# A nanobody against a bacterial DUF2750 domain-containing protein

The surface covered by this nanobody was a patchwork of loops, strands and parts of helices on a bacterial DUF2750 domain-containing protein, with charged side chains scattered among nonpolar ones. All the structures and outcomes we will follow came from computation, and none from experiment.

Here is the target: MSQSGSQAAAFFREVRQSRVVWLVRDNDGMPTHLSADDTRSLPFWSTSARAQRAAKIWGHGLRVESMPLETWRDRELPDYARDGLKIGINWSGSRLVGWDFTPLEVLNRLAAAD

And here is the starting nanobody: EVQLLESGGGEVQPGGSLRLSCAASGFTVGSSEMSWYRQAPGKQREWVSTIYPSGVTDYAESVKGRFTISRDNAKNTLYLQMSSLRAEDTAVYYCAKEPYIKPSSGSGGKGYAYWGQGTLVTVKP

The two are predicted to dock like this:
């Protein structure tokens, strides 16, 4: 399993158990990266530790925050879908890259385990 | 208002060097995630390099060891030092401020990438 594929699988497993999704932000919002298809991706992490490592690479001023999985699934993902955004999952490494999903793909992955 | 102006492009022989500059206004380069991208005619835009507010840098594999991203906070300017240039480096080069996007809360929370107009680099055969 590739590093990014392994990290994406870990995300779904870990959030199902913890029921919490992690992000990094400051008062201006969450950092984003442009994916290969020119779609902007918002990053999320399955654990506080993963989010903290990513925030360190971006630099000072970012704080790690969490939200309940249900809030992310039922409120945030539909809003991101409306805005044409993708979801970055467990981005890591100095480029902060990983597997990117559409919000619908994420919803389907979450539903498949129920 | 965020503005980005690239300069320093031109024609160069293979193996030559160029330094690209990106003068920024409306925000602080040193506090922003800043990137260089490039686009050859008929091809998709390709990420080249990023510098984070922390000072950490990273590069596309195709340019590692040949290109160096840097910034000068006093001049609010981003740079790309290019050396050992090859024909495949021919492209329009863009600097970019990567956007932050607020989580949705009814506001839409949109952030847009800001791009310069680009500067053409041509490496002659």
């Amino acid at each position: 399993m590739s590093q990014s594929g392994s990290q994406a699988a870990a995300f779904f497993r870990e959030v199902r158990q913890s029921r919490v999704v992690w992000l990094v932000r400051d008062n201006d919002g969450m950092p984003t990266h442009l994916s290969a298809d020119d779609t902007r991706s918002l990053p999320f992490w399955s654990t506080s530790a993963r989010a903290q490592r990513a925030a360190k690479i971006w630099g000072h001023g970012l704080r790690v925050e969490s939200m309940p999985l249900e809030t992310w699934r039922d409120r945030e993902l539909p809003d991101y879908a409306r805005d044409g955004l993708k979801i970055g999952i467990n981005w890591s490494g100095s480029r902060l890259v990983g597997w990117d999903f559409t919000p619908l793909e994420v919803l389907n992955r979450l539903a498949a385990a129920d | 208002e965020v503005q980005l102006l690239e300069s320093g492009g031109g024609e160069v022989q293979p193996g030559g060097s160029l330094r690209l500059s990106c003068a920024a206004s409306g925000f602080t380069v040193g506090s922003s995630e800043m990137s260089w991208y490039r686009q050859a005619p008929g091809k998709q835009r390709e990420w080249v390099s990023t510098i984070y507010p922390s000072g950490v840098t990273d590069y596309a594999e195709s340019v590692k060891g040949r290109f160096t991203i840097s910034r000068d906070n006093a001049k609010n300017t981003l740079y790309l030092q290019m050396s050992s240039l090859r024909a495949e480096d021919t492209a329009v080069y863009y600097c970019a401020k990567e956007p932050y996007i607020k989580p949705s809360s009814g506001s839409g929370g949109k952030g847009y990438a800001y791009w310069g107009q680009g500067t053409l680099v041509t490496v002659k055969p």

Numbering runs sequentially along each chain and follows no antibody scheme. Each mutant was built on the running best and compared with it.

## P99Y

We begin in the nanobody's CDR3 loop, where P99 hydrogen-bonded through its backbone to target T32 and rested against target R40. With tyrosine there, predicted affinity decreased. No reliable pose emerged, but proline's ring may have held the backbone in shape for those bonds.

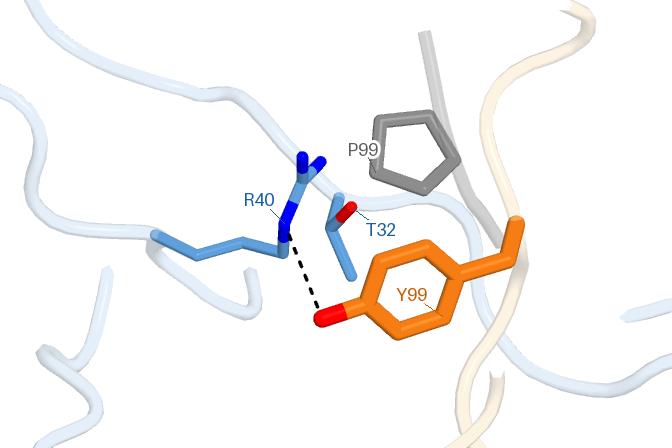
P99Y beside target T32 and R40, with the old side chain gray, the new one orange and target residues blue. Only one of the repeated predictions is pictured each time, with dashes for its possible hydrogen bonds; a bond that most other predictions lack is treated as absent in the text.

## K102T and S104W

Further along CDR3, K102 lay against target D28, while S104 hydrogen-bonded to target E76 and D79. Substituting threonine and tryptophan gave a mutant that scored below the start. Its placement was uncertain; either losing a positive charge near an acid or adding a bulky ring could have been responsible.

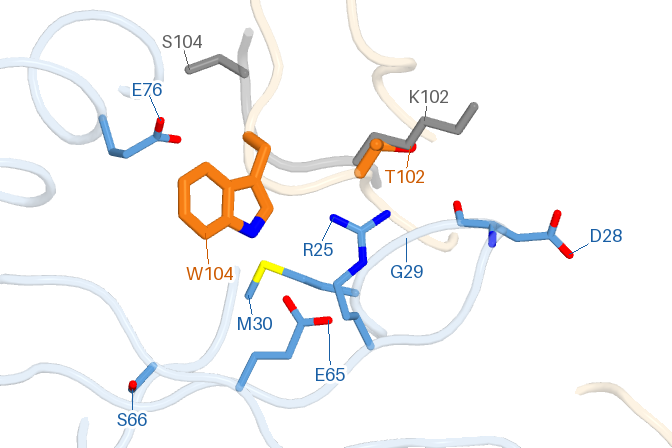
K102T and S104W laid onto the earlier pose, near target R25, D28, M30 and E76.

## Y100P and P103L

Binder Y100, which stretched along target D26, D28, G29, M30 and P31, became proline, and binder P103, which touched target R25 and M30, became leucine. The modelled interface deteriorated. Without a dependable structure, we can only suspect lost ring contact or an altered loop shape.

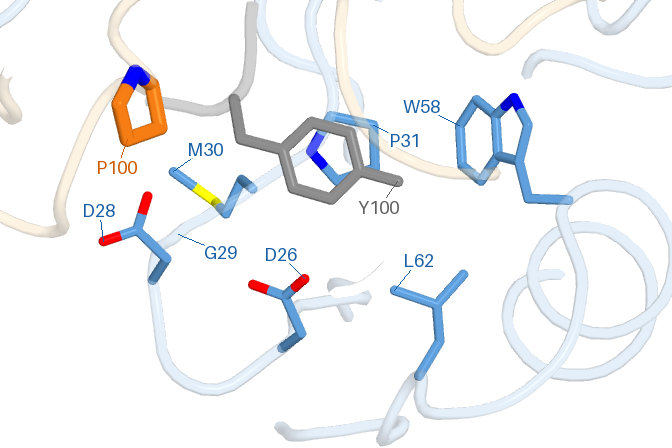
Y100P beside target D26, D28, G29, M30 and P31.

## Y52E and D58N

Now to CDR2. Y52 sat against target I57, W58 and L96 and hydrogen-bonded to the backbone of target S94 and R95, which binder D58 also engaged. Predicted affinity decreased when they became glutamate and asparagine, and the pose was unresolved. A charge in that nonpolar patch seems the likelier cause, though neither mutation was tested alone.

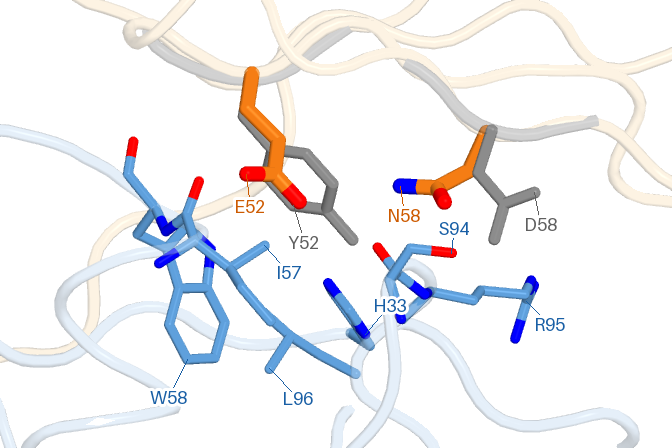
Y52E and D58N laid onto the earlier pose, near target I57, W58, S94, R95 and L96.

## I101M and S105K

In CDR3, I101 shared a backbone hydrogen bond with target M30 and touched target T32 and L42; binder S105 had no lasting partner. With methionine and lysine, the mutant scored about level with the start and was not kept. Methionine preserved those contacts and also reached target R40 and L85, while lysine found no steady contact. Perhaps methionine's flexibility offset its reach.

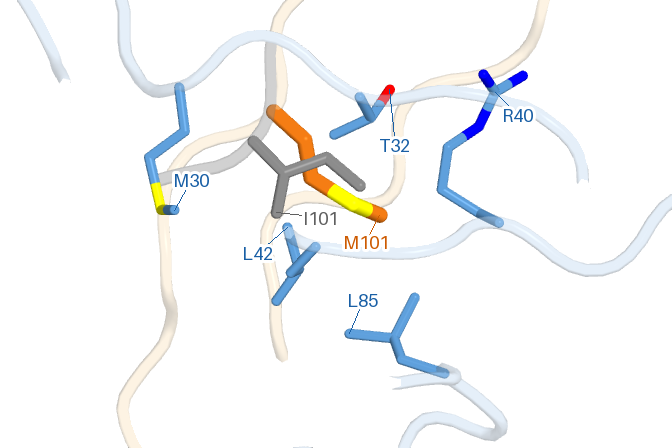
I101M among target M30, T32, R40, L42 and L85.

## Y100P and I101Y

Here proline replaced binder Y100 along the target's D26–P31 loop, and tyrosine replaced binder I101 beside target T32 and L42. The pair scored below the start and could not be placed reliably. Either mutation might have disturbed the backbone pairing with target M30.

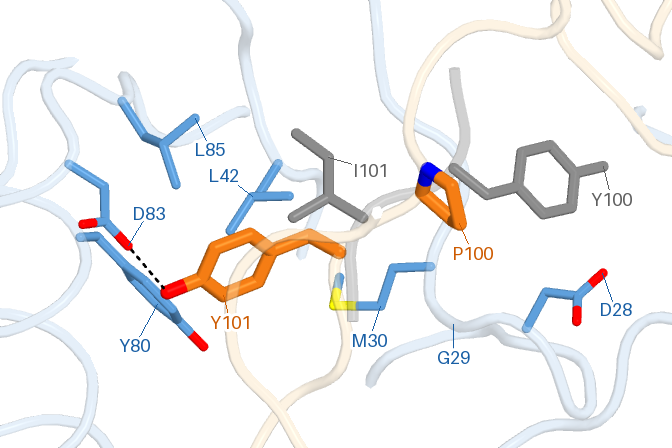
Y100P and I101Y near target D28, M30, L42, Y80 and L85.

## Y100F

This mutation removed just the hydroxyl from binder Y100, on that same target loop. Predicted affinity increased, and the mutant became the running best. Phenylalanine kept the loop contacts and added target L62, while binder I101 gained target L85. Plausibly, a ring without a polar tip settled more easily against nonpolar neighbours.

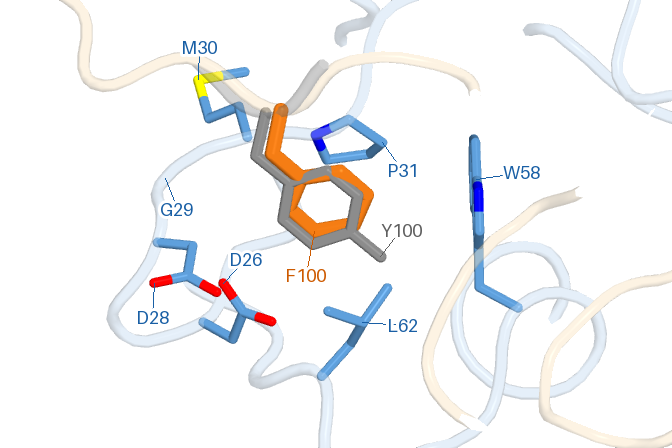
Y100F beside target D26, D28, M30, P31 and L62.

## S54N

In CDR2, S54 hydrogen-bonded to the backbone of I57 and W58, both in a target helix. On changing it to asparagine, the modelled interface deteriorated sharply. No trustworthy pose remained, but so close an approach to the backbone may leave room only for a small side chain.

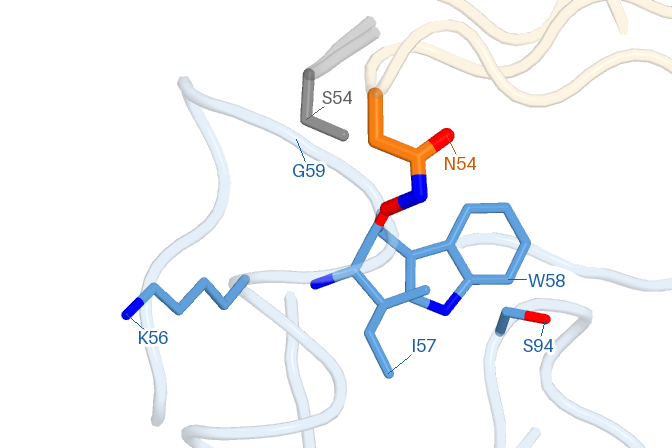
S54N beside target K56, I57, W58 and G59.

## F100M

Binder F100, touching the target's D26–P31 loop and L62, next became methionine. Predicted affinity hardly moved, so phenylalanine stayed. Methionine held target D28 through P31 but missed D26 and L62, and binder W115 lost target L34. A flexible chain could apparently follow the loop well enough.

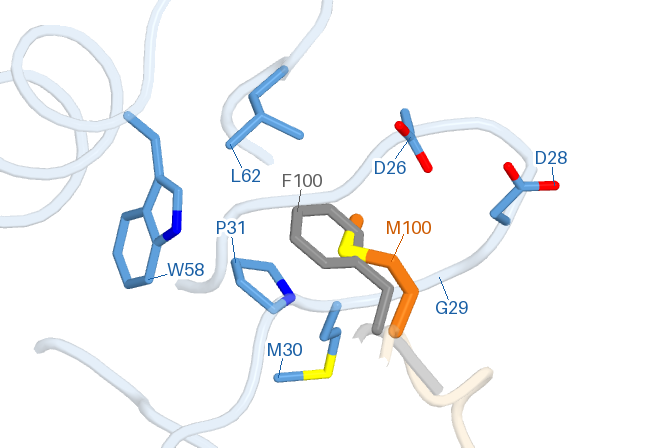
F100M beside target D26, D28, M30, P31 and L62.

## F100R

What about arginine in place of that same loop-covering ring? It scored on a par with the running best, which again stood. Arginine lay along target D28 through P31 and formed a salt bridge with D26. Elsewhere, binder S104 gained hydrogen bonds while binder E33, Y52 and P99 lost some, so gains and losses may have cancelled.

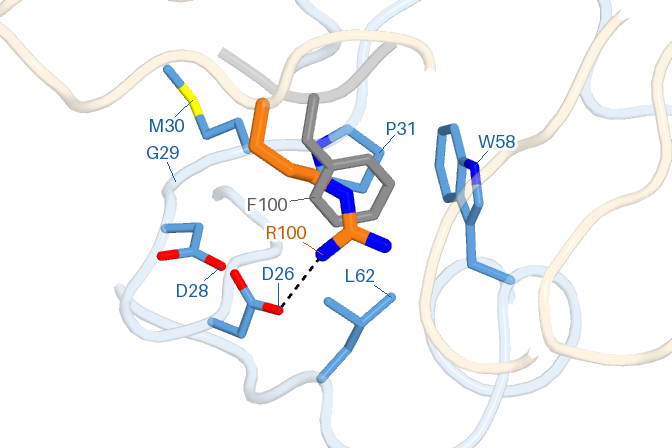
F100R beside target D26, D28, G29, M30 and P31.

## I101E

Binder I101, now nestled against target T32, L42 and L85, was changed to glutamate. Predicted affinity decreased steeply, leaving no credible pose. The likely reason is the cost of stripping water from a charged group to seat it between leucines.

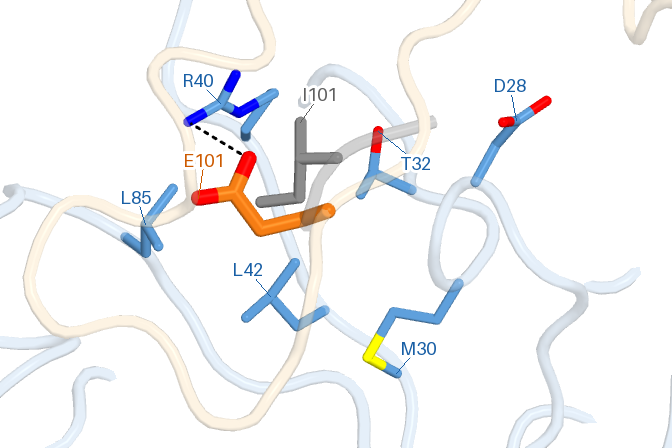
I101E among target M30, T32, L42 and L85.

## S54M

Methionine took the place of binder S54, the hydrogen-bonding partner of the target backbone at I57 and W58. This mutant scored far below the running best, with its position unsettled. Since polar and nonpolar replacements both fared badly, serine's small size and hydroxyl probably mattered.

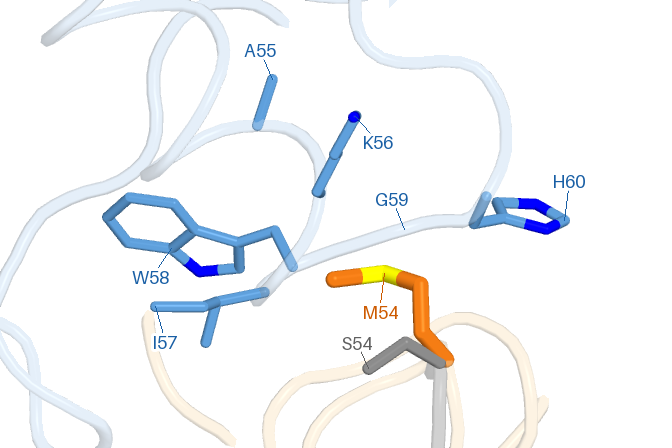
S54M laid onto the earlier pose, near target I57, W58, G59 and H60.

## I101F

Back at binder I101, phenylalanine offered a ring to target T32, L42 and L85. The modelled interface deteriorated, though less than with glutamate. The new contacts could not be established; presumably the chemistry suited the site better than the shape did.

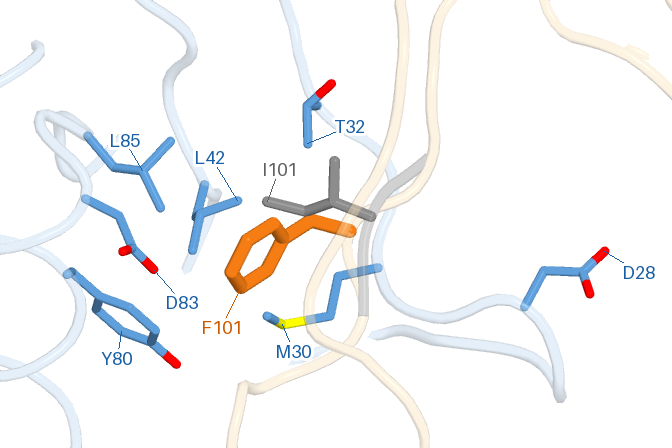
I101F among target T32, L42, Y80 and L85.

## S104G and G109S

In the running best, CDR3's S104 only grazed target E76 and D79, and its G109 brushed target D83. Exchanging serine and glycine at these positions improved the modelled interface, and both mutations were carried forward. Neither new residue made a steady contact, so the contacts do not explain the gain. A change in the loop's preferred shape is one possibility.

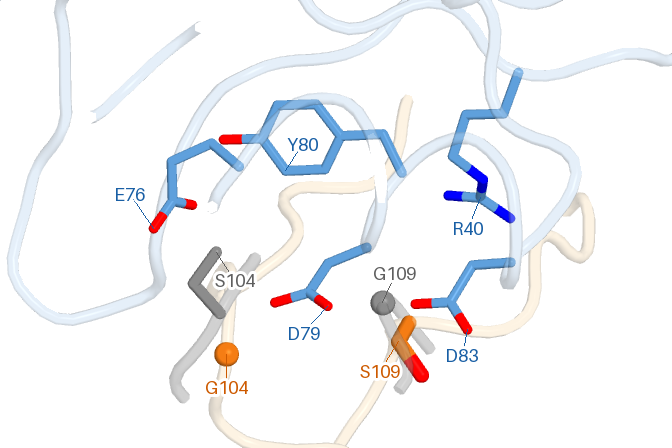
S104G and G109S near target E76, D79, Y80 and D83.

## P99M and G111W

Binder P99, against target T32 and R40, became methionine, while binder G111, just skimming R40, became tryptophan. A large decrease in predicted affinity followed, with no well-defined pose. Loosening the backbone at one position or crowding it at the other could each have displaced CDR3.

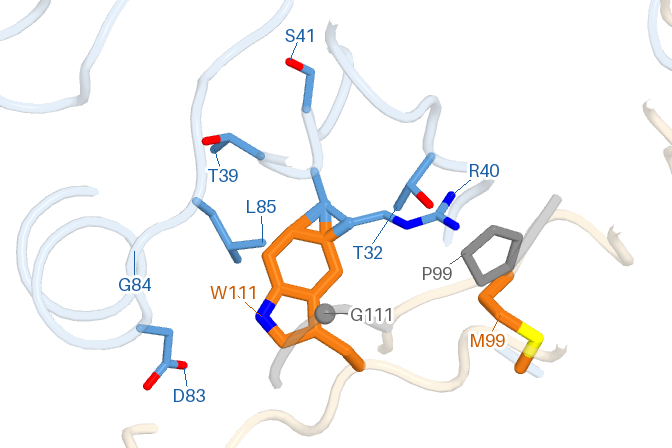
P99M and G111W near target T32, R40, D83 and L85.

## I101M

Methionine returned, this time alone, at binder I101, which by now touched target T32, R40 and L42. It scored below the running best. The backbone bond to target M30 survived, and the side chain traded target R40 for L85. That small shift hardly explains the loss; the earlier, neutral result came with S105K and a different CDR3, so context may matter.

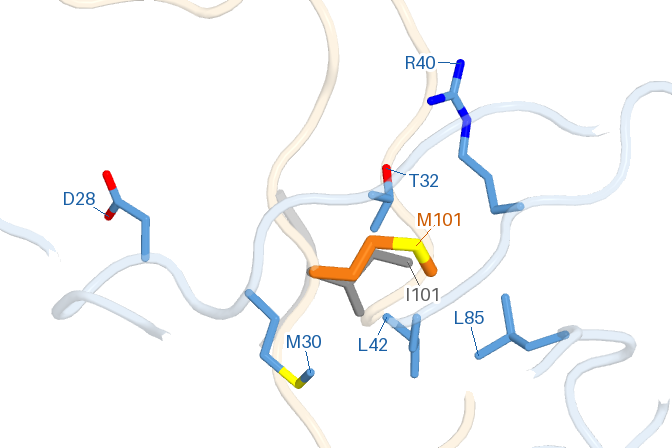
I101M among target M30, T32, R40, L42 and L85.

## P99Y and G111I

Tyrosine and isoleucine replaced binder P99, bonded to target T32, and binder G111, at the fringe of target R40. The modelled interface deteriorated severely, and no pose was convincing. Every mutant lacking P99 had lost ground, which suggests a structural role for proline, although bulk at position 111 may have contributed.

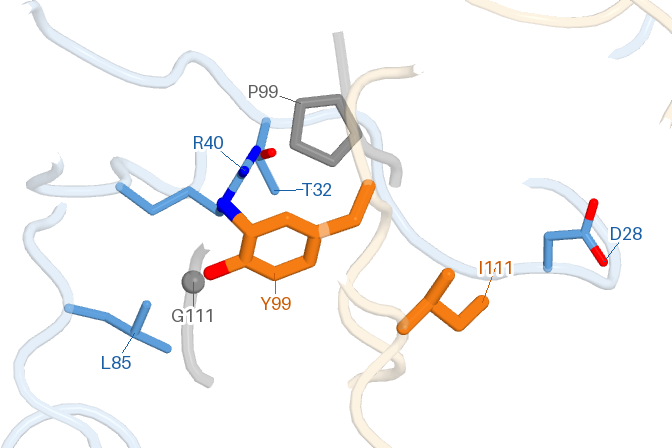
P99Y and G111I near target D28, T32, R40 and L85.

## D58P

In CDR2, D58 hydrogen-bonded to target S94 and the backbone of target R95. With proline in its place, predicted affinity increased, giving a new running best. Proline gave up those bonds and leaned against both residues, while binder S109 gained contact with target L85. A stiffer backbone, or no longer having to partly bury a charge, may have outweighed the lost bonds.

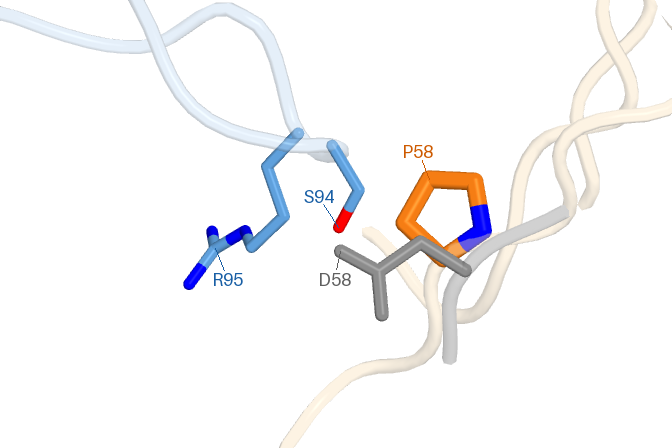
D58P beside target S94 and R95.

## F100L

Leucine replaced binder F100, which still spanned the target's D26–P31 loop and L62. The mutant scored far below the running best. Leucine missed target D26 and L62, binder P99 lost a hydrogen bond to target T32, and binder S109 left target L85. Methionine had also missed D26 and L62 without penalty, so leucine's branched shape may instead have unsettled the surrounding CDR3.

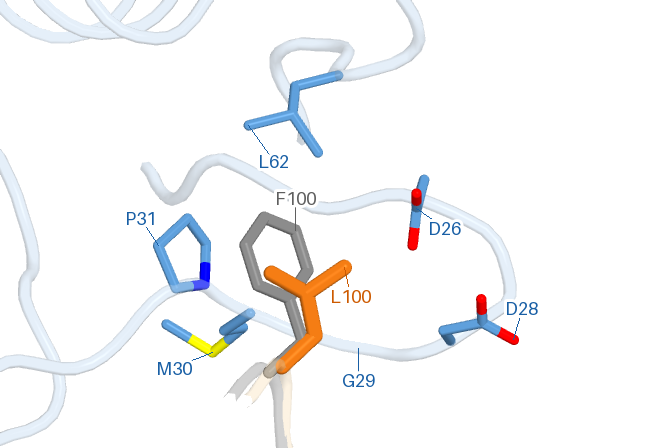
F100L beside target D26, D28, M30, P31 and L62.

## D58P, Y100F, S104G and G109S together

The overall best carried these four mutations and scored far above the start, with moderate confidence in its predicted interface.

Here is its sequence: EVQLLESGGGEVQPGGSLRLSCAASGFTVGSSEMSWYRQAPGKQREWVSTIYPSGVTPYAESVKGRFTISRDNAKNTLYLQMSSLRAEDTAVYYCAKEPFIKPGSGSGSKGYAYWGQGTLVTVKP

In this model, binder G104 hydrogen-bonded through its backbone to target D83, and binder S109 bonded to the backbone of target D83 and G84. Those bonds had not been evident when the pair was introduced.

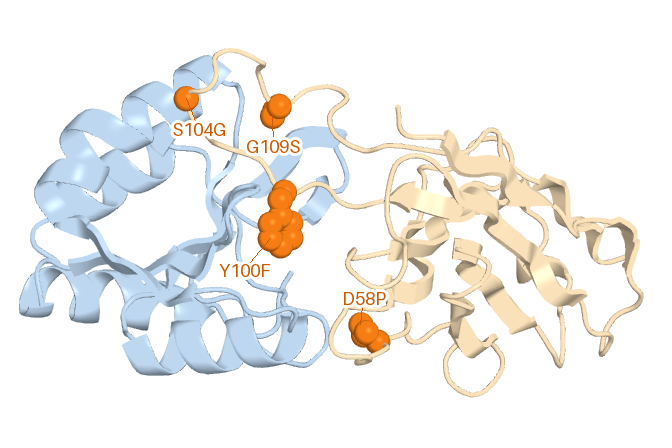
The final complex, with the target pale blue, the binder pale orange and side chains differing from the start as orange spheres.

So what does this target want from a binder? In CDR3, the predictions favored proline at 99 against target T32 and R40, phenylalanine at 100 along the target's D26–P31 loop, and isoleucine at 101 against target L42 and L85. Methionine and arginine were tolerated at 100, and binder G104 and S109 were favored as a pair.

In CDR2, they favored a small serine at 54 against the target helix, proline at 58 beside target S94 and R95 and, less certainly, tyrosine at 52. Salt bridges from binder R45 and E98 to target D38 and R40 appeared in both the starting and final models but went untested.

What the predictions advise avoiding on the binder is a larger side chain at 54, a negative charge or aromatic ring at 101, leucine at 100, and the loss of proline at 99.